The target was methylmalonyl-CoA epimerase, which interconverts the two epimers of methylmalonyl-CoA. Its site comprised strands bearing hydrophobic and polar side chains, bordered by helices and loops rich in charged residues.

Target sequence: MLEKIEHLGYAVENLEAAARFYEERFGVEVGEPEEVAEQGIRAMMFRVGESKIELLEPTREDSPVGKFLGKRGPGFHHVAFEVEDITSALRELKDSGVELIDEEPRVGAGGTRMAFVHPREAFGVLTELVERPNGKR

Starting 87-residue minibinder: NEESESDEFLSDGWFMFISGGRAWMMPVEDRSDMAALARDMKLSPEVAEKALALFDEHGENAAKVLAILVEEGYLTEKNGFYEAVPQ

The two are predicted to dock like this:
């Protein structure tokens, strides 16, 4: 079912400082910041092998990530797994008793198909499933 | 009761919602938190004001407020995730 970790989301207090830390200490190349103003975040990504790290900084203290930082501190926020066939993955999870938001995947950025698993089903971790729109077969 | 790590991590003060094609988690402990949740769920200003009034009326119980908003058709809820109904 799971092909790879597509990305890990990390809540940070300062996006540029975190990006600089990884660039200078680990030699990674961090992408451009992207703002999701409606949710009060700025994000940057960098690759590690086939996976990405998504750094998330709140632009408002009262945003979801801002509240996360205030309550839990900086750190791991969510995981996204790439699946080969998200329709089959959702069926298997439902059949095994995992509660899902939707029976059908949602369409995300760039035509990716996505689904979400509630933290209560995943030991406190908000979990995303992602199918690439043009994955290699 | 203060039992497992997972119970503490997912206390009744944390709420999941869908907005902008993503899922979010947000704690609600006070009135300003309830206001922030209503805003980030993209409830209209009128419905957000109603949510705050309900919050005050129902002992600052965010779960009760959200349940009322679902019953009244302002939100949908599926397996613990809330989503605003387009107005």
């Amino acid at each position: 079912m799971l092909e790879k970790i597509e990305h890990l989301g990390y809540a940070v207090e300062n996006l540029e400082a975190a990006a600089r830390f990884y660039e200078e200490r680990f030699g990674v190349e961090v992408g451009e910041p992207e703002e999701v103003a409606e949710q009060g975040i700025r994000a940057m990504m960098f690759r590690v092998g086939e996976s990405k790290i998504e750094l998330l900084e709140p632009t408002r203290e009262d945003s979801p990530v801002g509240k996360f930082l205030g309550k839990r501190g900086p750190g791991f926020h969510h995981v996204a797994f790439e699946v080969e066939d998200i329709t089959s993955a959702l069926r298997e999870l439902k059949d095994s008793g995992v509660e899902l938001i939707d029976e059908e995947p949602r369409v995300g950025a760039g035509g990716t198909r996505m689904a979400f698993v509630h933290p209560r089903e995943a030991f406190g971790v908000l979990t995303e499933l992602v199918e690439r729109p043009n994955g290699k077969r | 009761n203060e039992e497992s790590e997972s119970d503490e991590f997912l206390s009744d003060g944390w709420f999941m919602f869908i907005s902008g094609g993503r899922a979010w988690m947000m704690p609600v402990e006070d009135r300003s938190d309830m206001a922030a949740l209503a805003r980030d769920m993209k409830l209209s200003p009128e419905v957000a004001e109603k949510a705050l009034a309900l919050f005050d009326e129902h002992g600052e119980n965010a779960a009760k407020v959200l349940a009322i908003l679902v019953e009244e058709g302002y939100l949908t809820e599926k397996n613990g995730f809330y989503e605003a109904v387009p107005q």

All structures and binding outcomes described here were computed, and none came from an assay.

Initially, the binder's first two strands supplied much of the interface, lying against target Pro64, Phe68, Phe116 and Leu126, while its second helix met target Arg60, Asp62 and Lys67. Each mutant was made from the running best and compared with it. Mutations and mutated residues always belong to the binder.

The mutant p.Ile18Arg/p.Ser19Leu was predicted to weaken binding. Ile18 had rested against target Ile101, Arg106 and Phe116, and Ser19 had hydrogen-bonded to target Gln39. The mutant could not be placed reliably, so repulsion between the new arginine and target Arg106 remained a conjecture.

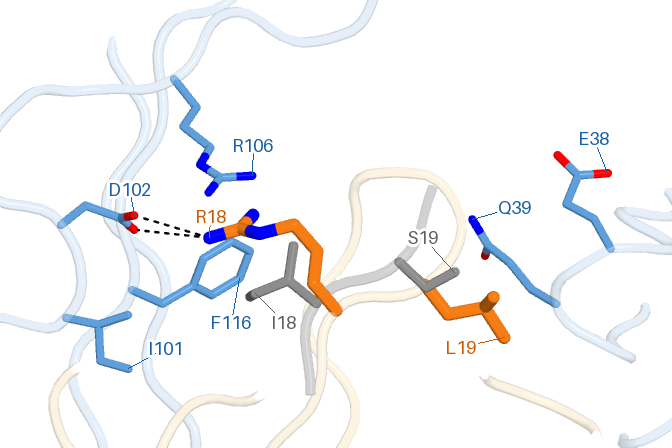
The p.Ile18Arg/p.Ser19Leu mutations near target Gln39, Arg106 and Phe116, with old side chains gray, new ones orange and target residues blue. Throughout, dashed lines are the polar contacts of just the one model drawn; a bond that most other predictions lack is treated as absent in the text.

With p.Met16Trp/p.Asp40Asn, binding was predicted to strengthen greatly, and this became the running best. Trp16 kept methionine's contacts with target His118 and Pro119. Asn40 exchanged a salt bridge to target Arg60 for hydrogen bonds to that residue and the target Asp62 backbone, and lay against target Ser63 and Pro64. An amide can donate hydrogen bonds that aspartate cannot, which may have helped, although neither mutation was tested alone.

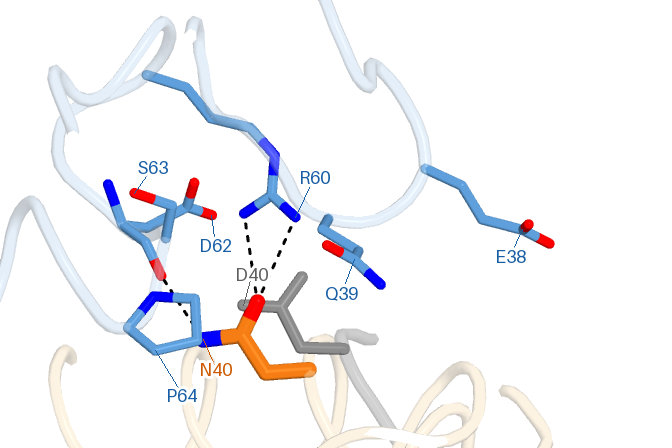
The p.Asp40Asn mutation beside target Arg60, Asp62, Ser63 and Pro64.

The pair p.Glu29Gln/p.Asn40Val was predicted to weaken binding severely. Gln29 reduced a salt bridge with target Lys71 to a hydrogen bond, while Val40 touched target Gln39 and Pro64 but lacked asparagine's hydrogen bonds. Either polar loss could have contributed.

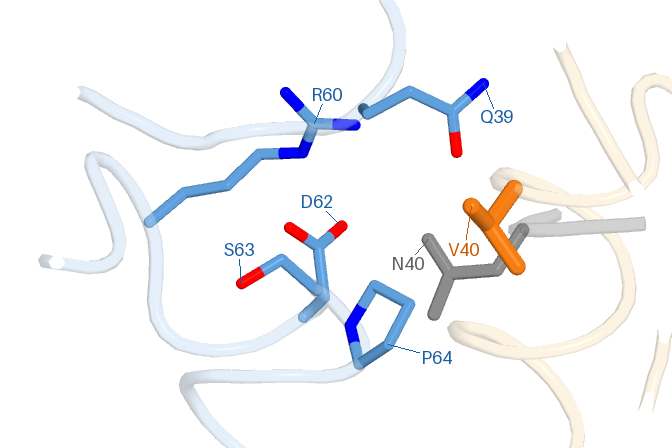
The p.Asn40Val mutation with target Gln39, Arg60 and Pro64.

Introducing p.Ser19Leu/p.Gly21Asp was predicted to strengthen binding, and both mutations were kept. Where Ser19 had by now only grazed target Gln39, Leu19 packed against it and added a backbone hydrogen bond. Unlike glycine, Asp21 reached target Gly108 and Met114 and hydrogen-bonded to the target Ala109 backbone. These additions plausibly outweighed the lost bond between binder Gly20 and target Gln39.

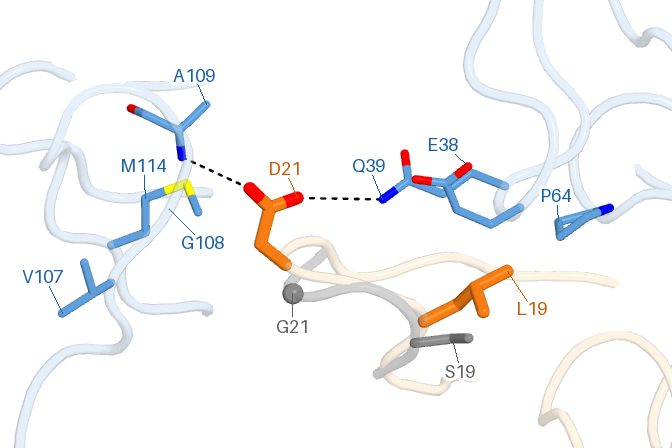
The p.Ser19Leu/p.Gly21Asp mutations near target Gln39, Gly108, Ala109 and Met114.

The mutant p.Trp16Tyr/p.Asn79Phe was predicted to strengthen binding and became the running best. Tyr16 still met target His118 and Pro119. Phe79 gave up hydrogen bonds with target Leu100 and Arg120 to lie along target Leu100, Ile101 and Asp102. The contacts did not reveal which change mattered.

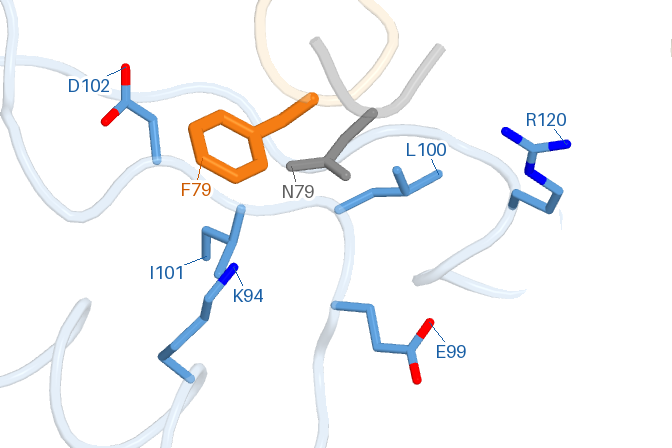
The p.Asn79Phe mutation beside target Leu100, Ile101 and Asp102.

For p.Arg22Tyr/p.Phe81Leu, the prediction was much weaker binding. Tyr22 touched target Met114 but lost arginine's salt bridge to target Glu54 and hydrogen bond to target His78. Leu81 met only target Ile101, whereas phenylalanine had covered target Phe116, Val117, His118 and Leu126. A charge pair and broad aromatic packing thus disappeared together.

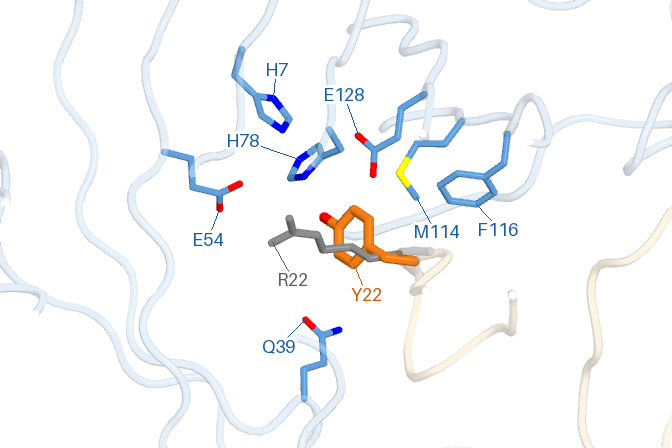
The p.Arg22Tyr mutation among target Glu54, His78 and Met114.

Combining p.Arg22Val/p.Phe79Tyr was predicted to weaken binding greatly. The short, neutral Val22 contacted target Gln39 instead of Glu54 and His78, and Tyr79 shifted from target Ile101 and Asp102 toward Glu99. The missing salt bridge was again a likely contributor.

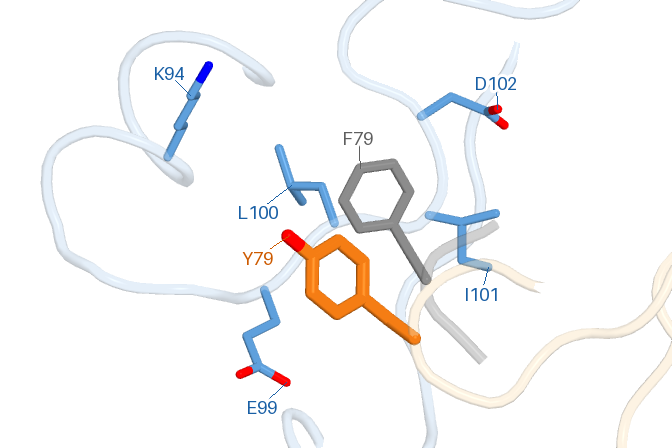
The p.Phe79Tyr mutation with target Glu99, Leu100 and Ile101.

Binding was predicted to weaken sharply with p.Tyr16Asp/p.Ala23Tyr. Asp16 scarcely reached target His118 and Pro119. Tyr23 gained hydrogen bonds to target Asp102 and Arg106 but left target Leu126, and binder Ile18 and Met25 lost contact with target Phe116 and His77, respectively. The bulky ring may have disturbed its neighbours.

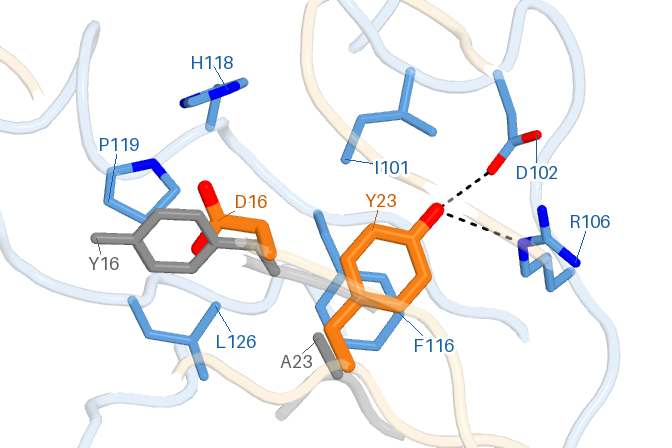
The p.Tyr16Asp/p.Ala23Tyr mutations near target Arg106, Phe116, His118 and Pro119.

The mutant p.Ile18Val/p.Asp21Phe was predicted to weaken binding greatly. Ile18 had lain against target Arg106 and Phe116, while Asp21 only skirted the region around target Gly108 in the running best. No dependable arrangement emerged for the mutant, leaving the cause unresolved.

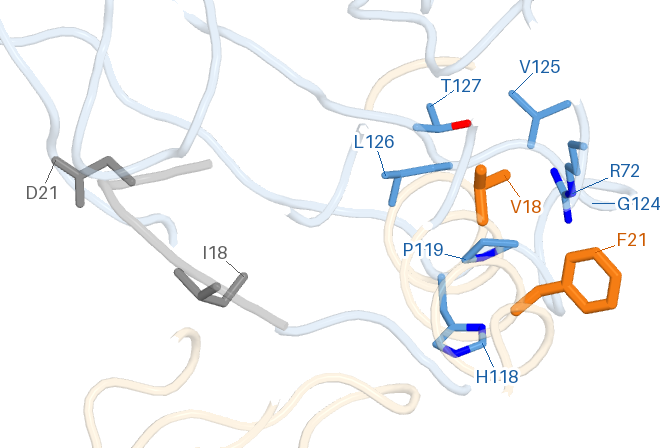
The p.Ile18Val/p.Asp21Phe mutant laid onto the earlier design's pose, with target Arg72, His118, Pro119 and Leu126.

With p.Leu19Ala/p.Met25Ala, predicted binding weakened severely. Ala19 hardly touched target Gln39, and Ala25 could not reproduce methionine's packing against target Phe68, His77 and Leu126. The two methyl groups probably left too much space unfilled.

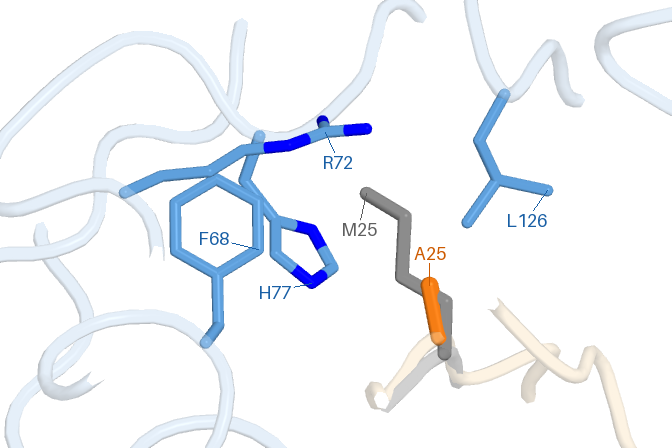
The p.Met25Ala mutation facing target Phe68, His77 and Leu126.

The pair p.Arg22Phe/p.Ala23Asn was predicted to weaken binding. Phe22 traded the polar bonds with target Glu54 and His78 for packing against target Val36 and Gln39. Asn23 retained alanine's partners, target Phe116 and Leu126, whose nonpolar surfaces presumably suited an amide less well.

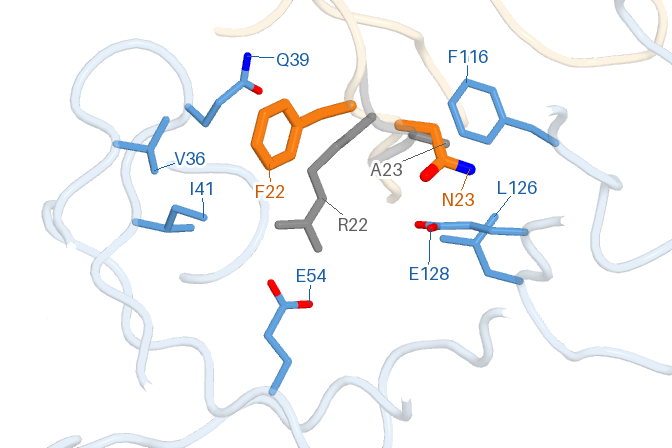
The p.Arg22Phe/p.Ala23Asn mutations among target Val36, Glu54, Phe116 and Leu126.

Introducing p.Ala23Pro/p.Phe81Leu was predicted to weaken binding sharply. Pro23 kept target Phe116 and Leu126 and added Glu128, but proline lacks a backbone amide hydrogen and may have strained the strand. Leu81 again exchanged phenylalanine's broad contact for target Ile101 alone.

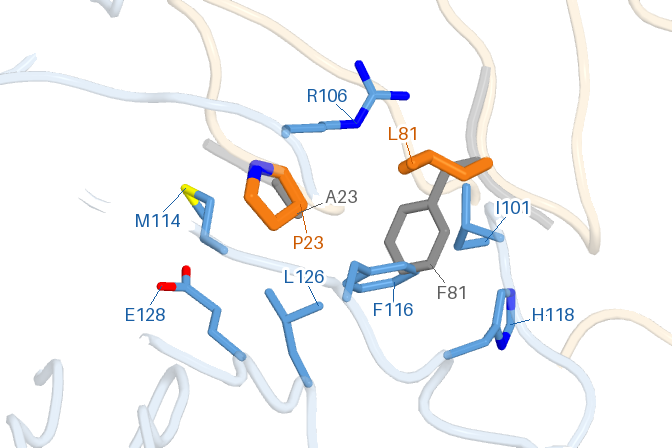
The p.Ala23Pro/p.Phe81Leu mutations near target Ile101, Phe116 and Leu126.

For p.Trp24Tyr/p.Ala36Arg, binding was predicted to weaken greatly. Tyr24 preserved most of tryptophan's packing and hydrogen-bonded to target Gln39, but no longer reached target His77. Arg36 left target Asp62 and bonded to the target Glu61 backbone, while binder Asn40 lost its bond to target Arg60. A smaller ring or crowding along the helix could have been responsible.

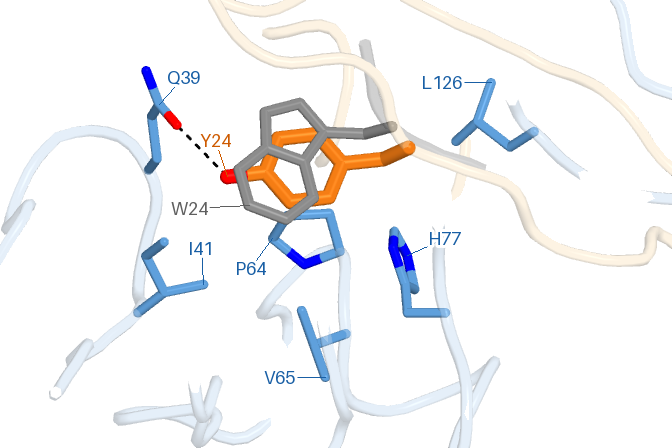
The p.Trp24Tyr mutation among target Gln39, Ile41, Val65 and His77.

The mutant p.Leu10Phe/p.Ile18Leu was predicted to leave binding essentially unchanged and was not retained. Phe10 reached target Arg120 from a position that had lacked a steady partner, and Leu18 preserved packing against target Arg106 and Phe116. The extra contact brought no evident net benefit.

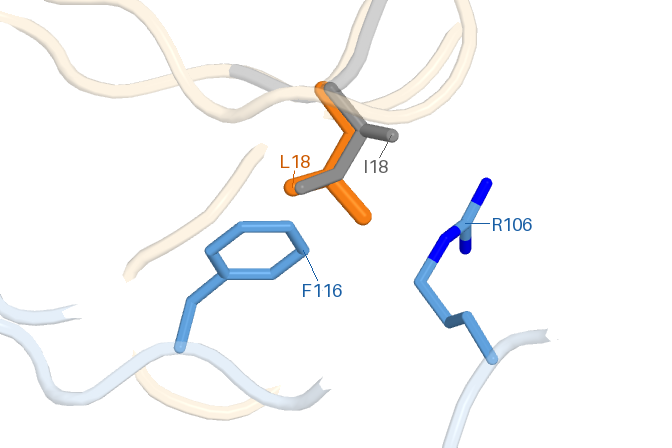
The p.Ile18Leu mutation beside target Arg106 and Phe116.

Binding was predicted to weaken with p.Tyr16Met/p.Lys42Gly. Met16 still touched target His118 and Pro119, but Gly42 lost lysine's packing and hydrogen bond with target Glu38. Removing a positive charge near target Arg60 apparently did not compensate for losing these contacts, the aromatic ring, or both.

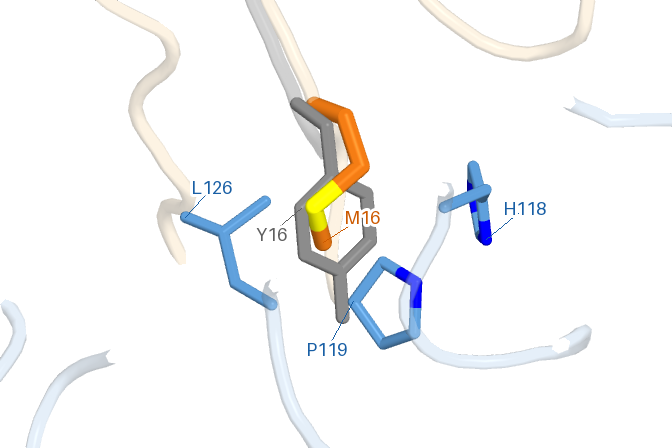
The p.Tyr16Met mutation against target His118 and Pro119.

The pair p.Glu29Thr/p.Ala36Gly was predicted to weaken binding. Thr29 lost the salt bridge to target Lys71, and Gly36 gave up packing against target Asp62 and Lys67. Glycine may also have made the binder's helix less stable.

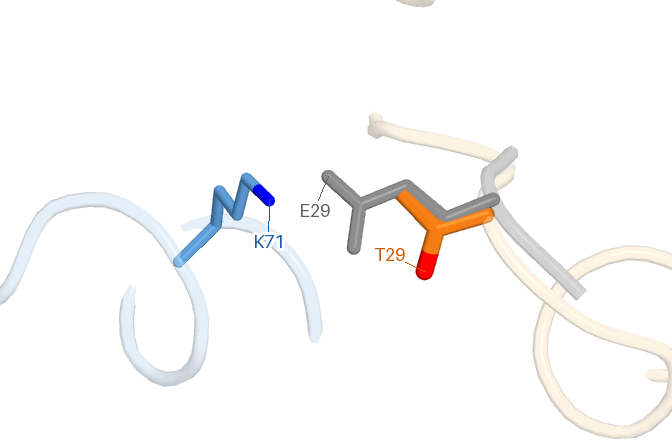
The p.Glu29Thr mutation opposite target Lys71.

With p.Glu29Trp/p.Arg39His, predicted binding weakened. Trp29 lay against target Lys71 without pairing with its charge, while His39 lost the salt bridge to target Asp62 and most contact with target Arg60. Packing seemed a poor substitute for complementary charge at this edge.

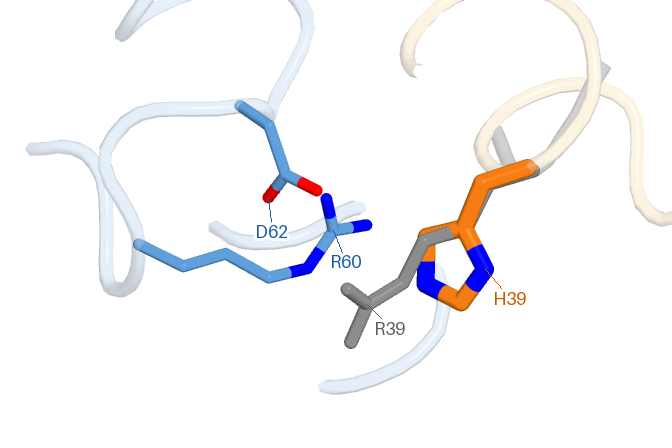
The p.Arg39His mutation near target Arg60 and Asp62.

Combining p.Phe17Ser/p.Gly20Leu was predicted to weaken binding severely. Phe17 had covered target Pro64, and the Gly20 backbone had hydrogen-bonded to target Gln39. The loss of a ring or of a flexible turn residue may have mattered, but the modelled complex was too uncertain to show new contacts.

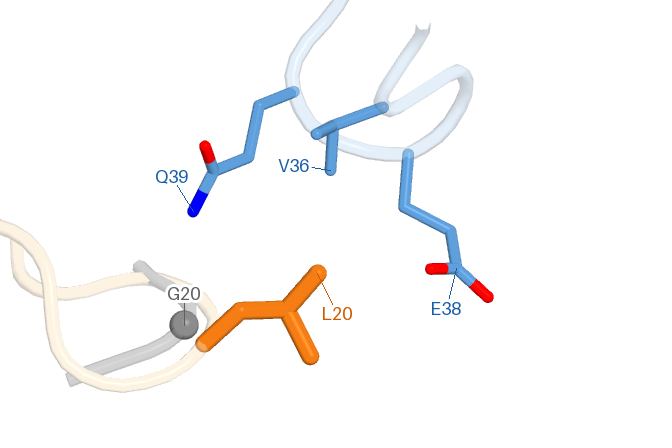
The p.Gly20Leu mutation with target Val36, Glu38 and Gln39.

The double reversion p.Asp21Gly/p.Phe79Asn was predicted to leave binding about the same and was not kept. Gly21, like aspartate, made only glancing contact, and Asn79 recovered its hydrogen bonds with target Leu100 and Arg120 in place of aromatic packing. This hinted that Leu19 and Tyr16 contributed to the earlier gains, although the two reversions could have offset each other.

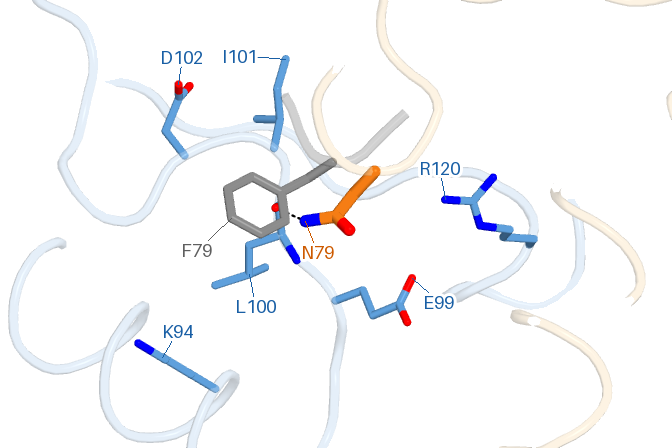
The p.Phe79Asn mutation beside target Glu99, Leu100 and Arg120.

The overall best design carried p.Met16Tyr/p.Ser19Leu/p.Gly21Asp/p.Asp40Asn/p.Asn79Phe. Its interface was modelled with confidence, and it was predicted to bind far more strongly than the starting design.

Final sequence: NEESESDEFLSDGWFYFILGDRAWMMPVEDRSDMAALARNMKLSPEVAEKALALFDEHGENAAKVLAILVEEGYLTEKFGFYEAVPQ

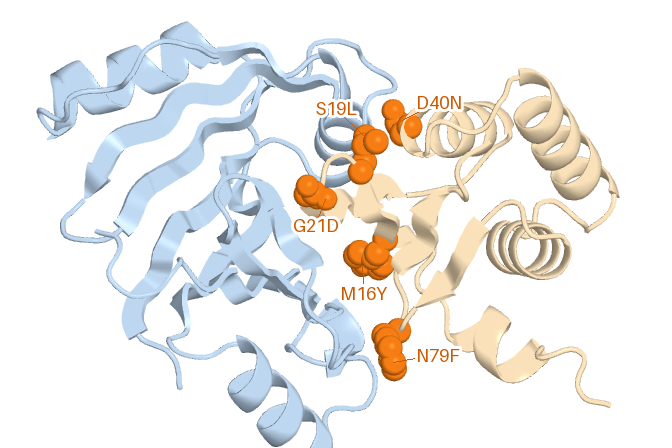
The whole final complex, with the target pale blue, the binder pale orange and side chains differing from the start as orange spheres.

Because mutations came in pairs, preferences at single positions remained inferences. The predictions favored a hydrophobic centre on the binder: Trp24 reaching target His77, Met25 against target Phe68, a small Ala23 and an aromatic Phe81 over target Phe116 and Leu126, and isoleucine or leucine at position 18. Around it, they favored an aromatic residue at position 16 against target His118 and Pro119, and Leu19 against target Gln39. The preferred polar partners were a positive Arg22 for target Glu54, a negative Glu29 for target Lys71 and a hydrogen-bonding Asn40 for the loop around target Asp62, with binder Arg39 and Lys42 retained. Binder positions 10, 21 and 79 appeared to tolerate some variation. The predictions argued against breaking the charge pairs at positions 22, 29 and 39, shrinking the large hydrophobic side chains, replacing the alanines at 23 and 36, or changing Phe17 and Gly20 together.